# Mutations in a nanobody directed at a Streptomyces peptidoglycan-binding domain-containing protein

The target was a peptidoglycan-binding domain-containing protein from an unclassified Streptomyces.

Target sequence, possibly a single domain: MRIRTAAAAAMLALASAAGTMTMATPASAAVSCDSYSHFQLTNGGWAEVPTKGSETDNTNCVLGPGNQSVAVVALQNTLNYCYLAPANKTRLALDGDYGAKTKAAVLYAQQQSGAGQDGVFGPQTSSKMKWYGYAQGCAKR

Starting nanobody, numbered sequentially rather than by an antibody scheme: DVQLQASGGGSVQAGGSLRLSCVASQNILDMINFGWYRQVPGSQRERVALIWAGVIFYAGSVEGRFTISRDNAKNSIYLQMNNLKPEDSAVYYCRATFAGQYWGQGTQVTVSS

Folding the sequences together gives this model.
Amino acid sequence: MRIRTAAAAAMLALASAAGTMTMATPASAAVSCDSYSHFQLTNGGWAEVPTKGSETDNTNCVLGPGNQSVAVVALQNTLNYCYLAPANKTRLALDGDYGAKTKAAVLYAQQQSGAGQDGVFGPQTSSKMKWYGYAQGCAKR
Amino acid sequence: DVQLQASGGGSVQAGGSLRLSCVASQNILDMINFGWYRQVPGSQRERVALIWAGVIFYAGSVEGRFTISRDNAKNSIYLQMNNLKPEDSAVYYCRATFAGQYWGQGTQVTVSS
């Protein structure tokens, strides 16, 4: 392994650290959201918010590339109504698949909400973004 | 405010079938999210079936045995439950999301071995 090369390859080092050292133990892996639950918004509306478990208060979970679940549908629904449609951007299919289009929409929502812009939906993004409250419109939870 | 009434529960032996109905008090043509949930005392509610914008999801424990459907003309959502098992015994609720958290009354399903 060649580690002292100051190569300016903006090649996102594929974090090529597969060699013989093991990587550090995984950080406490965030649990994937597997469902959604109903939360009251600050404007009195109610929204479907990704959670661990159905109809729980547990938002300590993440969604990212490769996730396929009803939790992703809940996220895509809010992204469409609160972020993409108001900006005249193409809406996502509500297919429950966290693919490149869903990641890009999450990045946009993170930019608009002042959250960390990593394209991964997690607890910070959930708390900072607006959620779709149907007739009541979009508001934070 | 939309009212939802679940019905069709009852007692059945394992392997049997039941069909649950949920009737809405208002026209459901514009509603895009419908779910069937169940709860055993002391446990959290579990979503067992969902229609969202034409896409259907099932809990793994009921997939292949339960079928969710809707009939807009009757303002109704159904859950056909086949090959019932004792672990399917619960109070079943229906829900549609518009702008509220109304759960309505549930309907008891009891499956005996």

All structures and changes in binding reported here were computed, and none was measured.

1. With N33T+A53R+T97Y introduced, the predicted affinity fell far below that of the starting binder. In CDR1, N33 had hydrogen-bonded to target Y36 and E48, while T97 in CDR3 had bonded to target H38 and E48 and rested against Y134. A53 in CDR2 had only grazed target L94. The mutant could not be placed reliably, so crowding by the larger tyrosine and arginine was only a possible explanation.

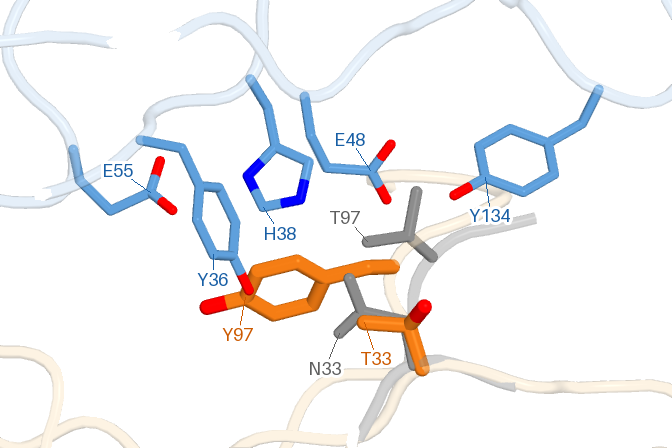
T97Y and N33T on the earlier pose, with old side chains in gray, new ones in orange and target Y36, H38, E48, E55 and Y134 in blue. Throughout, dashed lines are the polar contacts of just the one model drawn; the discussion ignores those that don't recur across predictions.

2. When the starting binder was edited by I32A+V55I+A99S, it was predicted to bind much more strongly, and this became the best design so far. In CDR2, I55 lay against target D95, where valine had merely brushed L94. In CDR3, S99 formed a new backbone-to-backbone hydrogen bond with target A135, and A32 in CDR1 just reached target Y134. Binder R47, A53 and Q101 gained contacts, although R95 lost its salt bridge to target E55 and T97 left target E48. Better seating of the loops may have outweighed these losses.

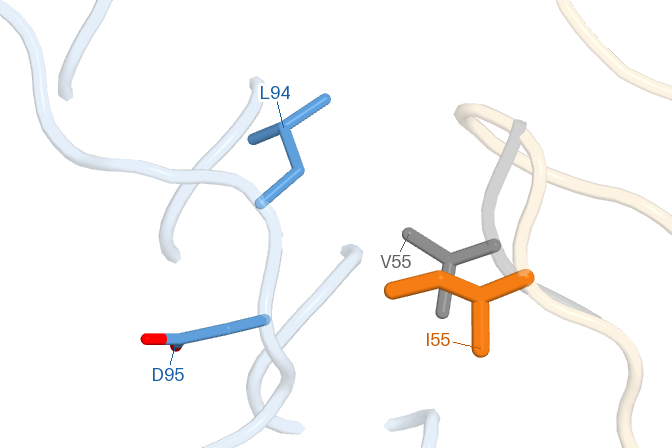
V55I beside target L94 and D95.

3. For F34I+I56A+G100K, the computed verdict was much weaker binding than in design 2. These residues, in CDR1, CDR2 and CDR3 respectively, had made no persistent contact with the target, yet the mutant had no dependable binding position. The contacts did not explain this, though an effect on the binder's own shape was conceivable.

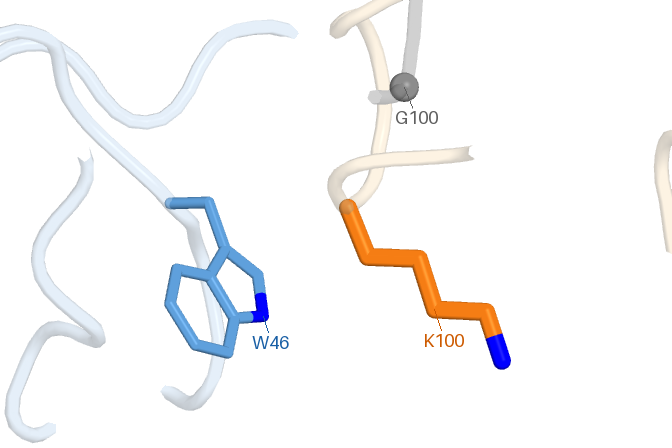
G100K with target W46.

4. Introducing I28V+I55L+R95N into design 2 raised its predicted affinity, making this the best design so far. Position 28 in CDR1 stayed clear of the target, and L55 kept the contact with target D95. At the base of CDR3, asparagine gave up arginine's hydrogen bond to target H38 and scarcely reached that residue, while binder Q101 settled against it. The shorter side chain may have made room, but no mutation was tested alone.

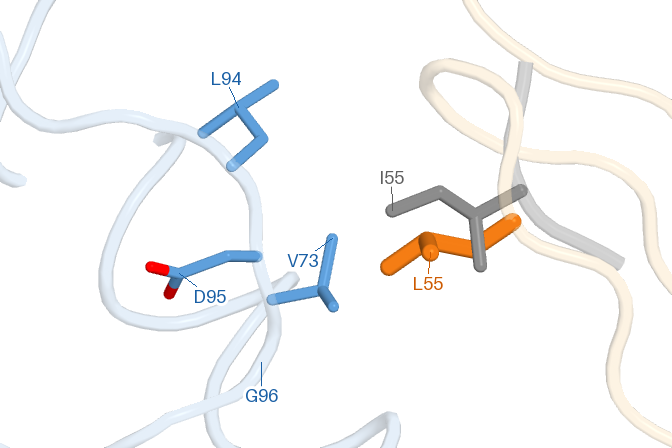
I55L among target V73, L94, D95 and G96.

5. With W52Y+L55V+F98L+S99Y introduced into design 4, the modelled affinity dropped sharply. In CDR2, tyrosine retained W52's contacts with target Y36, E48, V73, A74 and N77, and added hydrogen bonds to E48 and N77. However, the binder shifted, and its A53 and F57 lost contact with target L94 and V70 respectively. V55 no longer reached target D95, and Y99 touched target A135 without the backbone bond, while position 98 remained marginal. The added hydrogen bonds apparently could not make up for the poorer fit.

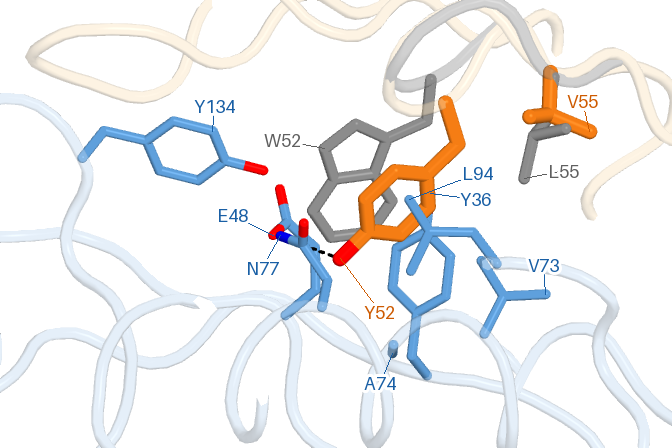
W52Y and L55V, with the old binder laid onto the new pose, near target Y36, E48, V73, N77 and L94.

6. Edited by F34M+S99Y+Q101E, design 4 was expected to bind far less strongly. Position 34 remained outside the interface, and Y99 lost hold of target A135. In CDR3, Q101 had hydrogen-bonded to target H38 and lain against both H38 and W46, whereas glutamate kept only the W46 contact. A new salt bridge from binder E63 to target R2 and a bond from binder T97 to target E48 did not appear to offset the loosening of CDR3.

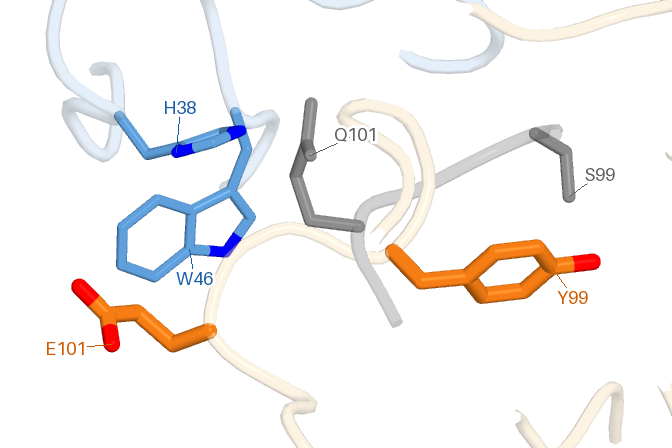
Q101E and S99Y, with the old binder laid onto the new pose, near target H38 and W46.

7. The prediction for L50V+W52R+L55Y+F57Y was a large loss of binding relative to design 4. All these mutations fell in CDR2, where L50 had met target Y36, L55 had met D95, and W52 and F57 had covered the target helix around V73. No trustworthy complex emerged. Replacing a broad indole ring with a flexible, charged arginine plausibly suited this partly nonpolar surface poorly.

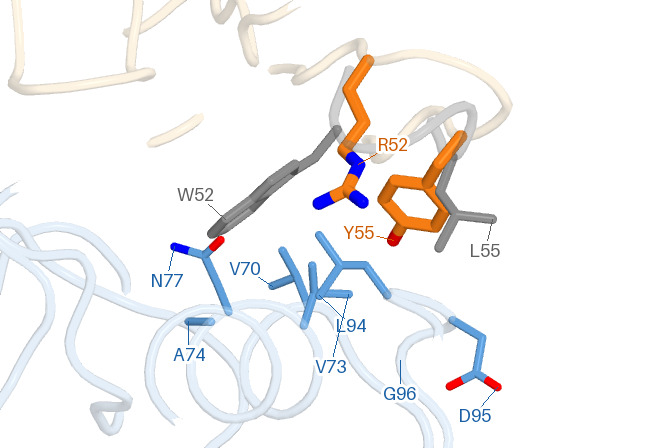
W52R and L55Y on the earlier pose, near target V70, V73, A74, N77 and D95.

8. Introducing A32Y+L55Y+G100E into design 4 greatly lowered its predicted affinity. Y55 extended beyond target D95 to V70 and V73, and E100 reached target W46, while Y32 lost alanine's faint contact with target Y134. Meanwhile, binder F57 left target V73, A53 left target L94, and S99 lost its bond to target A135. The larger residues seemed to win contacts by displacing their neighbours.

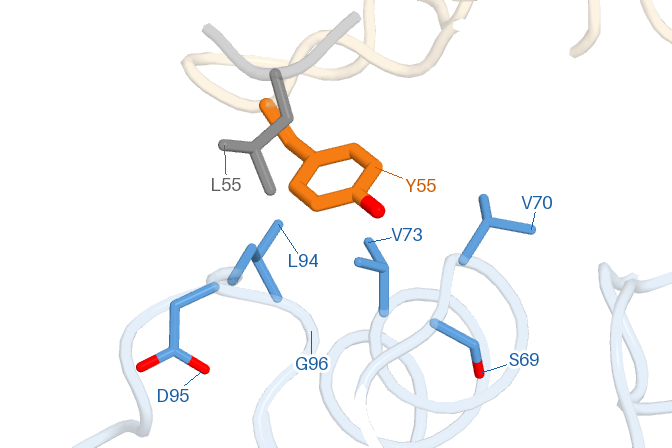
L55Y among target V70, V73, L94 and D95.

9. With N95R+S99Y+Q101F introduced into design 4, computed affinity fell steeply. Arginine restored its hydrogen bond to target H38, while F101 lay against target H38 and W46 but could not form glutamine's hydrogen bond. Y99 again touched target A135 without bonding to its backbone. Together with designs 5 and 6, this suggested that a bulky ring at position 99 hindered the close approach of the two main chains.

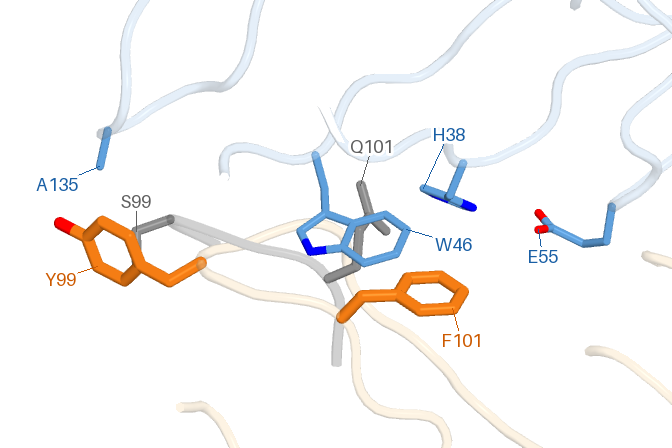
Q101F and S99Y, with the old binder laid onto the new pose, near target H38, W46 and A135.

10. When design 4 received L50Y+W52Y+A53P+T97D, it was predicted to bind much more weakly, and its position on the target became uncertain. The original CDR2 residues had contacted target Y36, the V73 helix and L94, and T97 had rested against target Y134. Proline may have distorted CDR2, and aspartate may have been repelled by target E48 nearby.

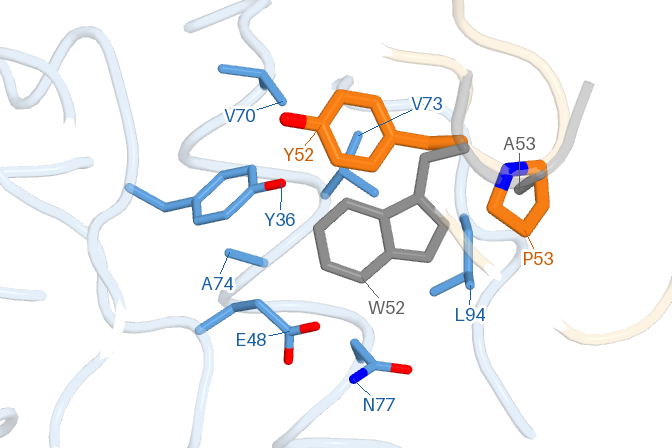
W52Y and A53P on the earlier pose, near target Y36, E48, V73 and L94.

11. For L29E+F34I+F98L+G100K, the computed verdict was improved binding, and this replaced design 4 as the best design so far. Positions 29 and 34 in CDR1 stayed off the target, and positions 98 and 100 in CDR3 still only skimmed target Y134. Binder Q101 even lost its hydrogen bond to target H38 and its contact with W46, so the contacts did not account for the gain. F34I and G100K were tolerated here, which cast suspicion on I56A in design 3, although the backgrounds differed.

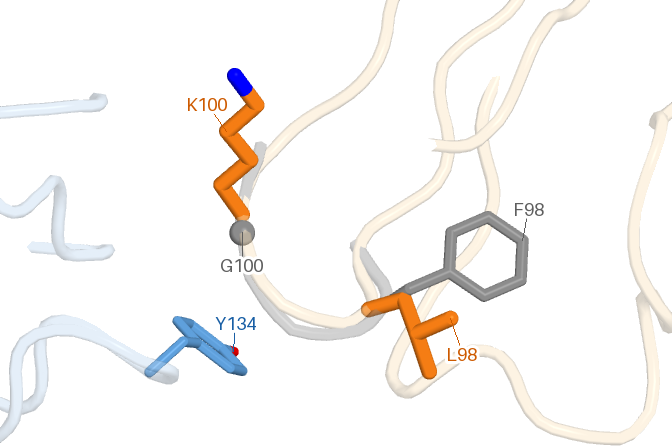
F98L and G100K beside target Y134.

12. Introducing L50R+T97I+L98Q+S99D into design 11 lowered its predicted affinity severely and left no credible complex. L50 had lain against target Y36, T97 and more lightly L98 against Y134, and S99 had bonded to A135. Charges at positions 50 and 99 may have been costly to bury against these uncharged residues.

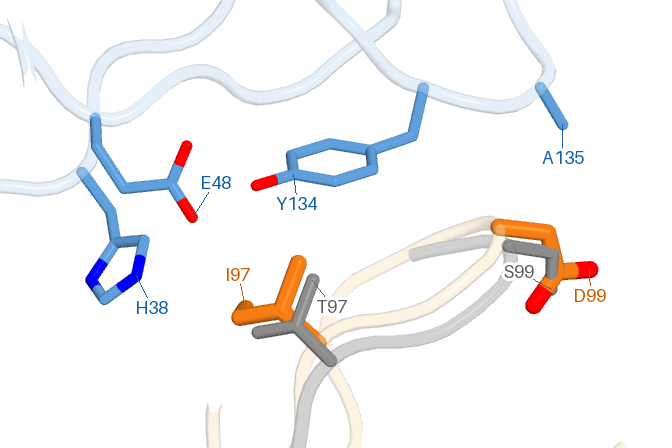
S99D and T97I on the earlier pose, near target H38, E48, Y134 and A135.

13. With E29D+A32I+S99Y+Q101F introduced into design 11, the modelled affinity fell. D29 remained away from the target, I32 made firmer contact with target Y134, and F101 spread from target H38 across W46, A47, E48 and Y134. Y99, however, only grazed target Y134 and A135, and the backbone bond was absent. The wider nonpolar contact seemed insufficient to replace it.

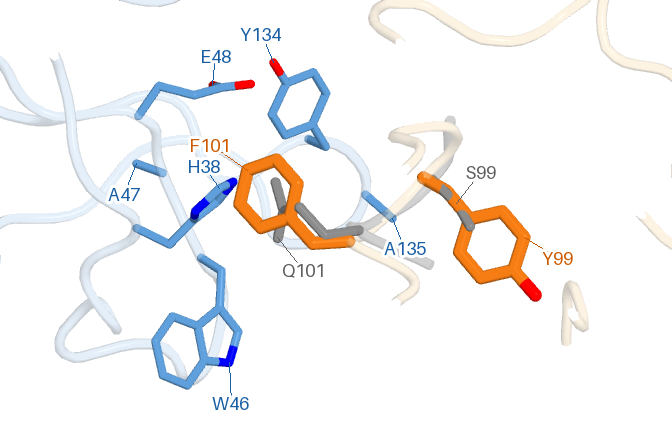
Q101F and S99Y among target H38, W46, E48, Y134 and A135.

14. Edited by L50G+T97N+L98E, design 11 was expected to bind far less strongly. Glycine gave up leucine's contact with target Y36, N97 stayed against target Y134, and E98 lost its slight contact there. Binder N33 gained a hydrogen bond to target Y36 and K100 reached target W46, but S99 lost its bond to target A135 despite being unchanged. That bond therefore appeared to depend on the surrounding residues as well.

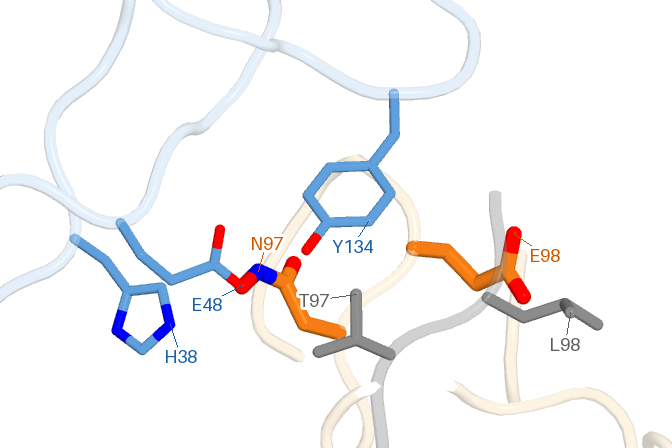
T97N and L98E near target H38, E48 and Y134.

15. The prediction for N33D+L50F+L98V+S99A was much poorer binding than in design 11, with no well-defined placement. N33 had hydrogen-bonded to target E48, so aspartate would have replaced a hydrogen-bond donor with a like charge. The other mutations altered the residues meeting target Y36, Y134 and A135, and their contributions could not be separated.

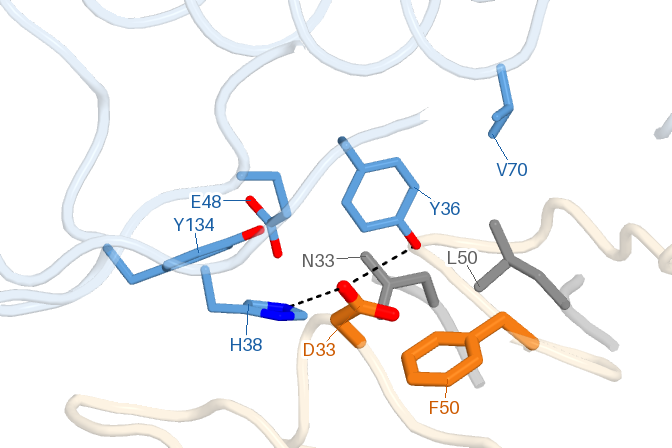
N33D and L50F near target Y36, H38, E48 and Y134.

16. Introducing F57Y+S99M+K100L into design 11 markedly reduced its predicted affinity, and the complex could not be modelled with confidence. F57 had covered target V70 and V73, which offered no side-chain partner for a tyrosine hydroxyl. Methionine may also have crowded the backbone bond at position 99, whereas K100 had had little contact to lose.

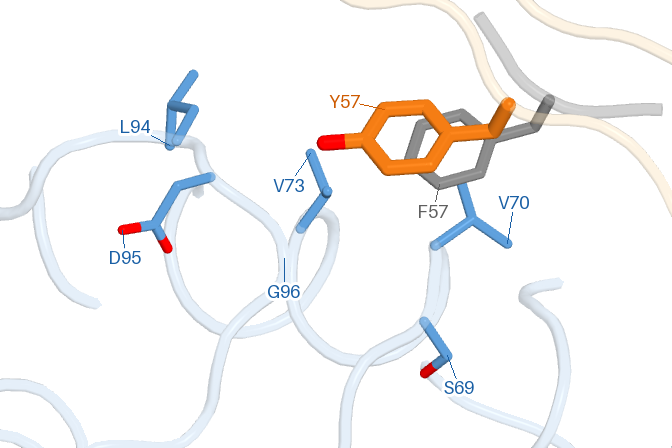
F57Y near target S69, V70, V73 and D95.

17. With W52N+A53V+F57P+Q101L introduced into design 11, computed affinity dropped greatly and no reliable binding position was found. Both aromatic side chains covering the target's V73 helix were removed, along with the original residues meeting target L94 and H38. Asparagine and proline were probably too small to cover the same surface.

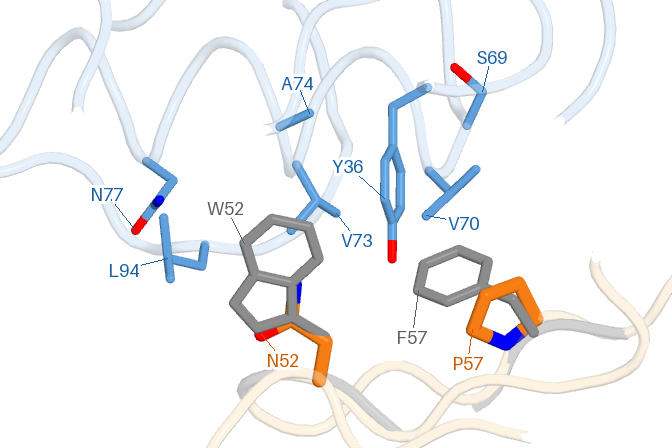
W52N and F57P on the earlier pose, near target Y36, V70, V73, A74 and N77.

18. When design 11 was edited by L50N+F57W+L98F, it was predicted to bind less strongly. N50 exchanged leucine's nonpolar contact with target Y36 for a hydrogen bond, W57 extended beyond target V70 and V73 to S69, D95 and G96, and position 98 stayed marginal. Binder N33 and Y37 also bonded to target Y36, but framework residue R47 lost its hydrogen bonds to that tyrosine and its salt bridge to target E55. Disruption of this framework anchor may have outweighed the gains.

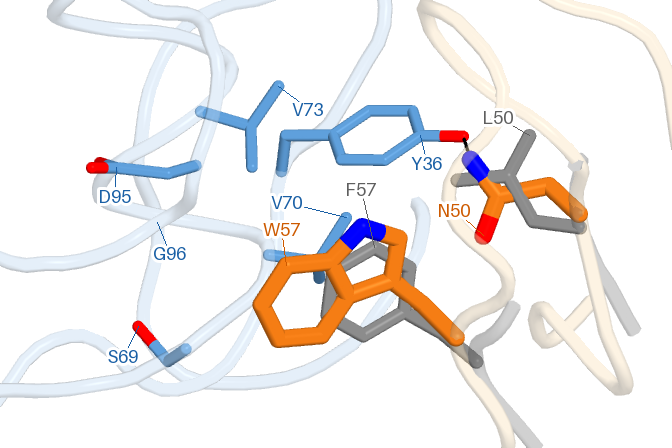
F57W and L50N near target Y36, V70, V73, D95 and G96.

Design 11 was the best overall, with predicted binding far stronger than at the start and a confidently modelled interface. It carried I28V+L29E+I32A+F34I+V55L+R95N+F98L+A99S+G100K, accumulated through designs 2, 4 and 11.

Final sequence: DVQLQASGGGSVQAGGSLRLSCVASQNVEDMANIGWYRQVPGSQRERVALIWAGLIFYAGSVEGRFTISRDNAKNSIYLQMNNLKPEDSAVYYCNATLSKQYWGQGTQVTVSS

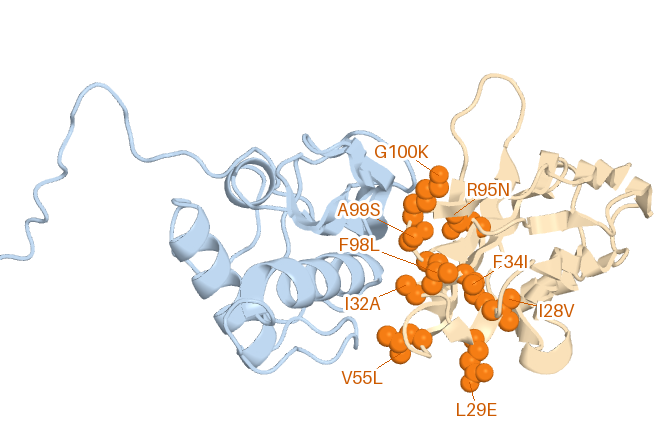
The final complex, with the target in pale blue, the binder in pale orange and side chains differing from the start as orange spheres.

Because mutations were always combined, the preferences at individual positions remained inferences. In the binder's framework, the predictions favored R47, bonded to target S35, Y36, S54 and E55, with Y37 also against E55. In CDR2, they favored a nonpolar surface: leucine at 50 against target Y36, tryptophan at 52 spanning Y36, E48 and the V73 helix, alanine at 53 against L94, leucine or isoleucine at 55 against D95, and phenylalanine at 57 over V70 and V73. Elsewhere, they favored modest, uncharged polar residues, with N33 bonding to target E48, T97 against Y134, Q101 against H38, and S99 allowing a backbone bond to A135.

The predictions disfavored designs with bulky residues at binder position 99, acidic residues at 33 or 97 near target E48, or substitutions at 50, 52 or 57. Extra contacts brought no predicted benefit when they came at the expense of the R47 anchor, the fit of CDR2 or the bond to target A135.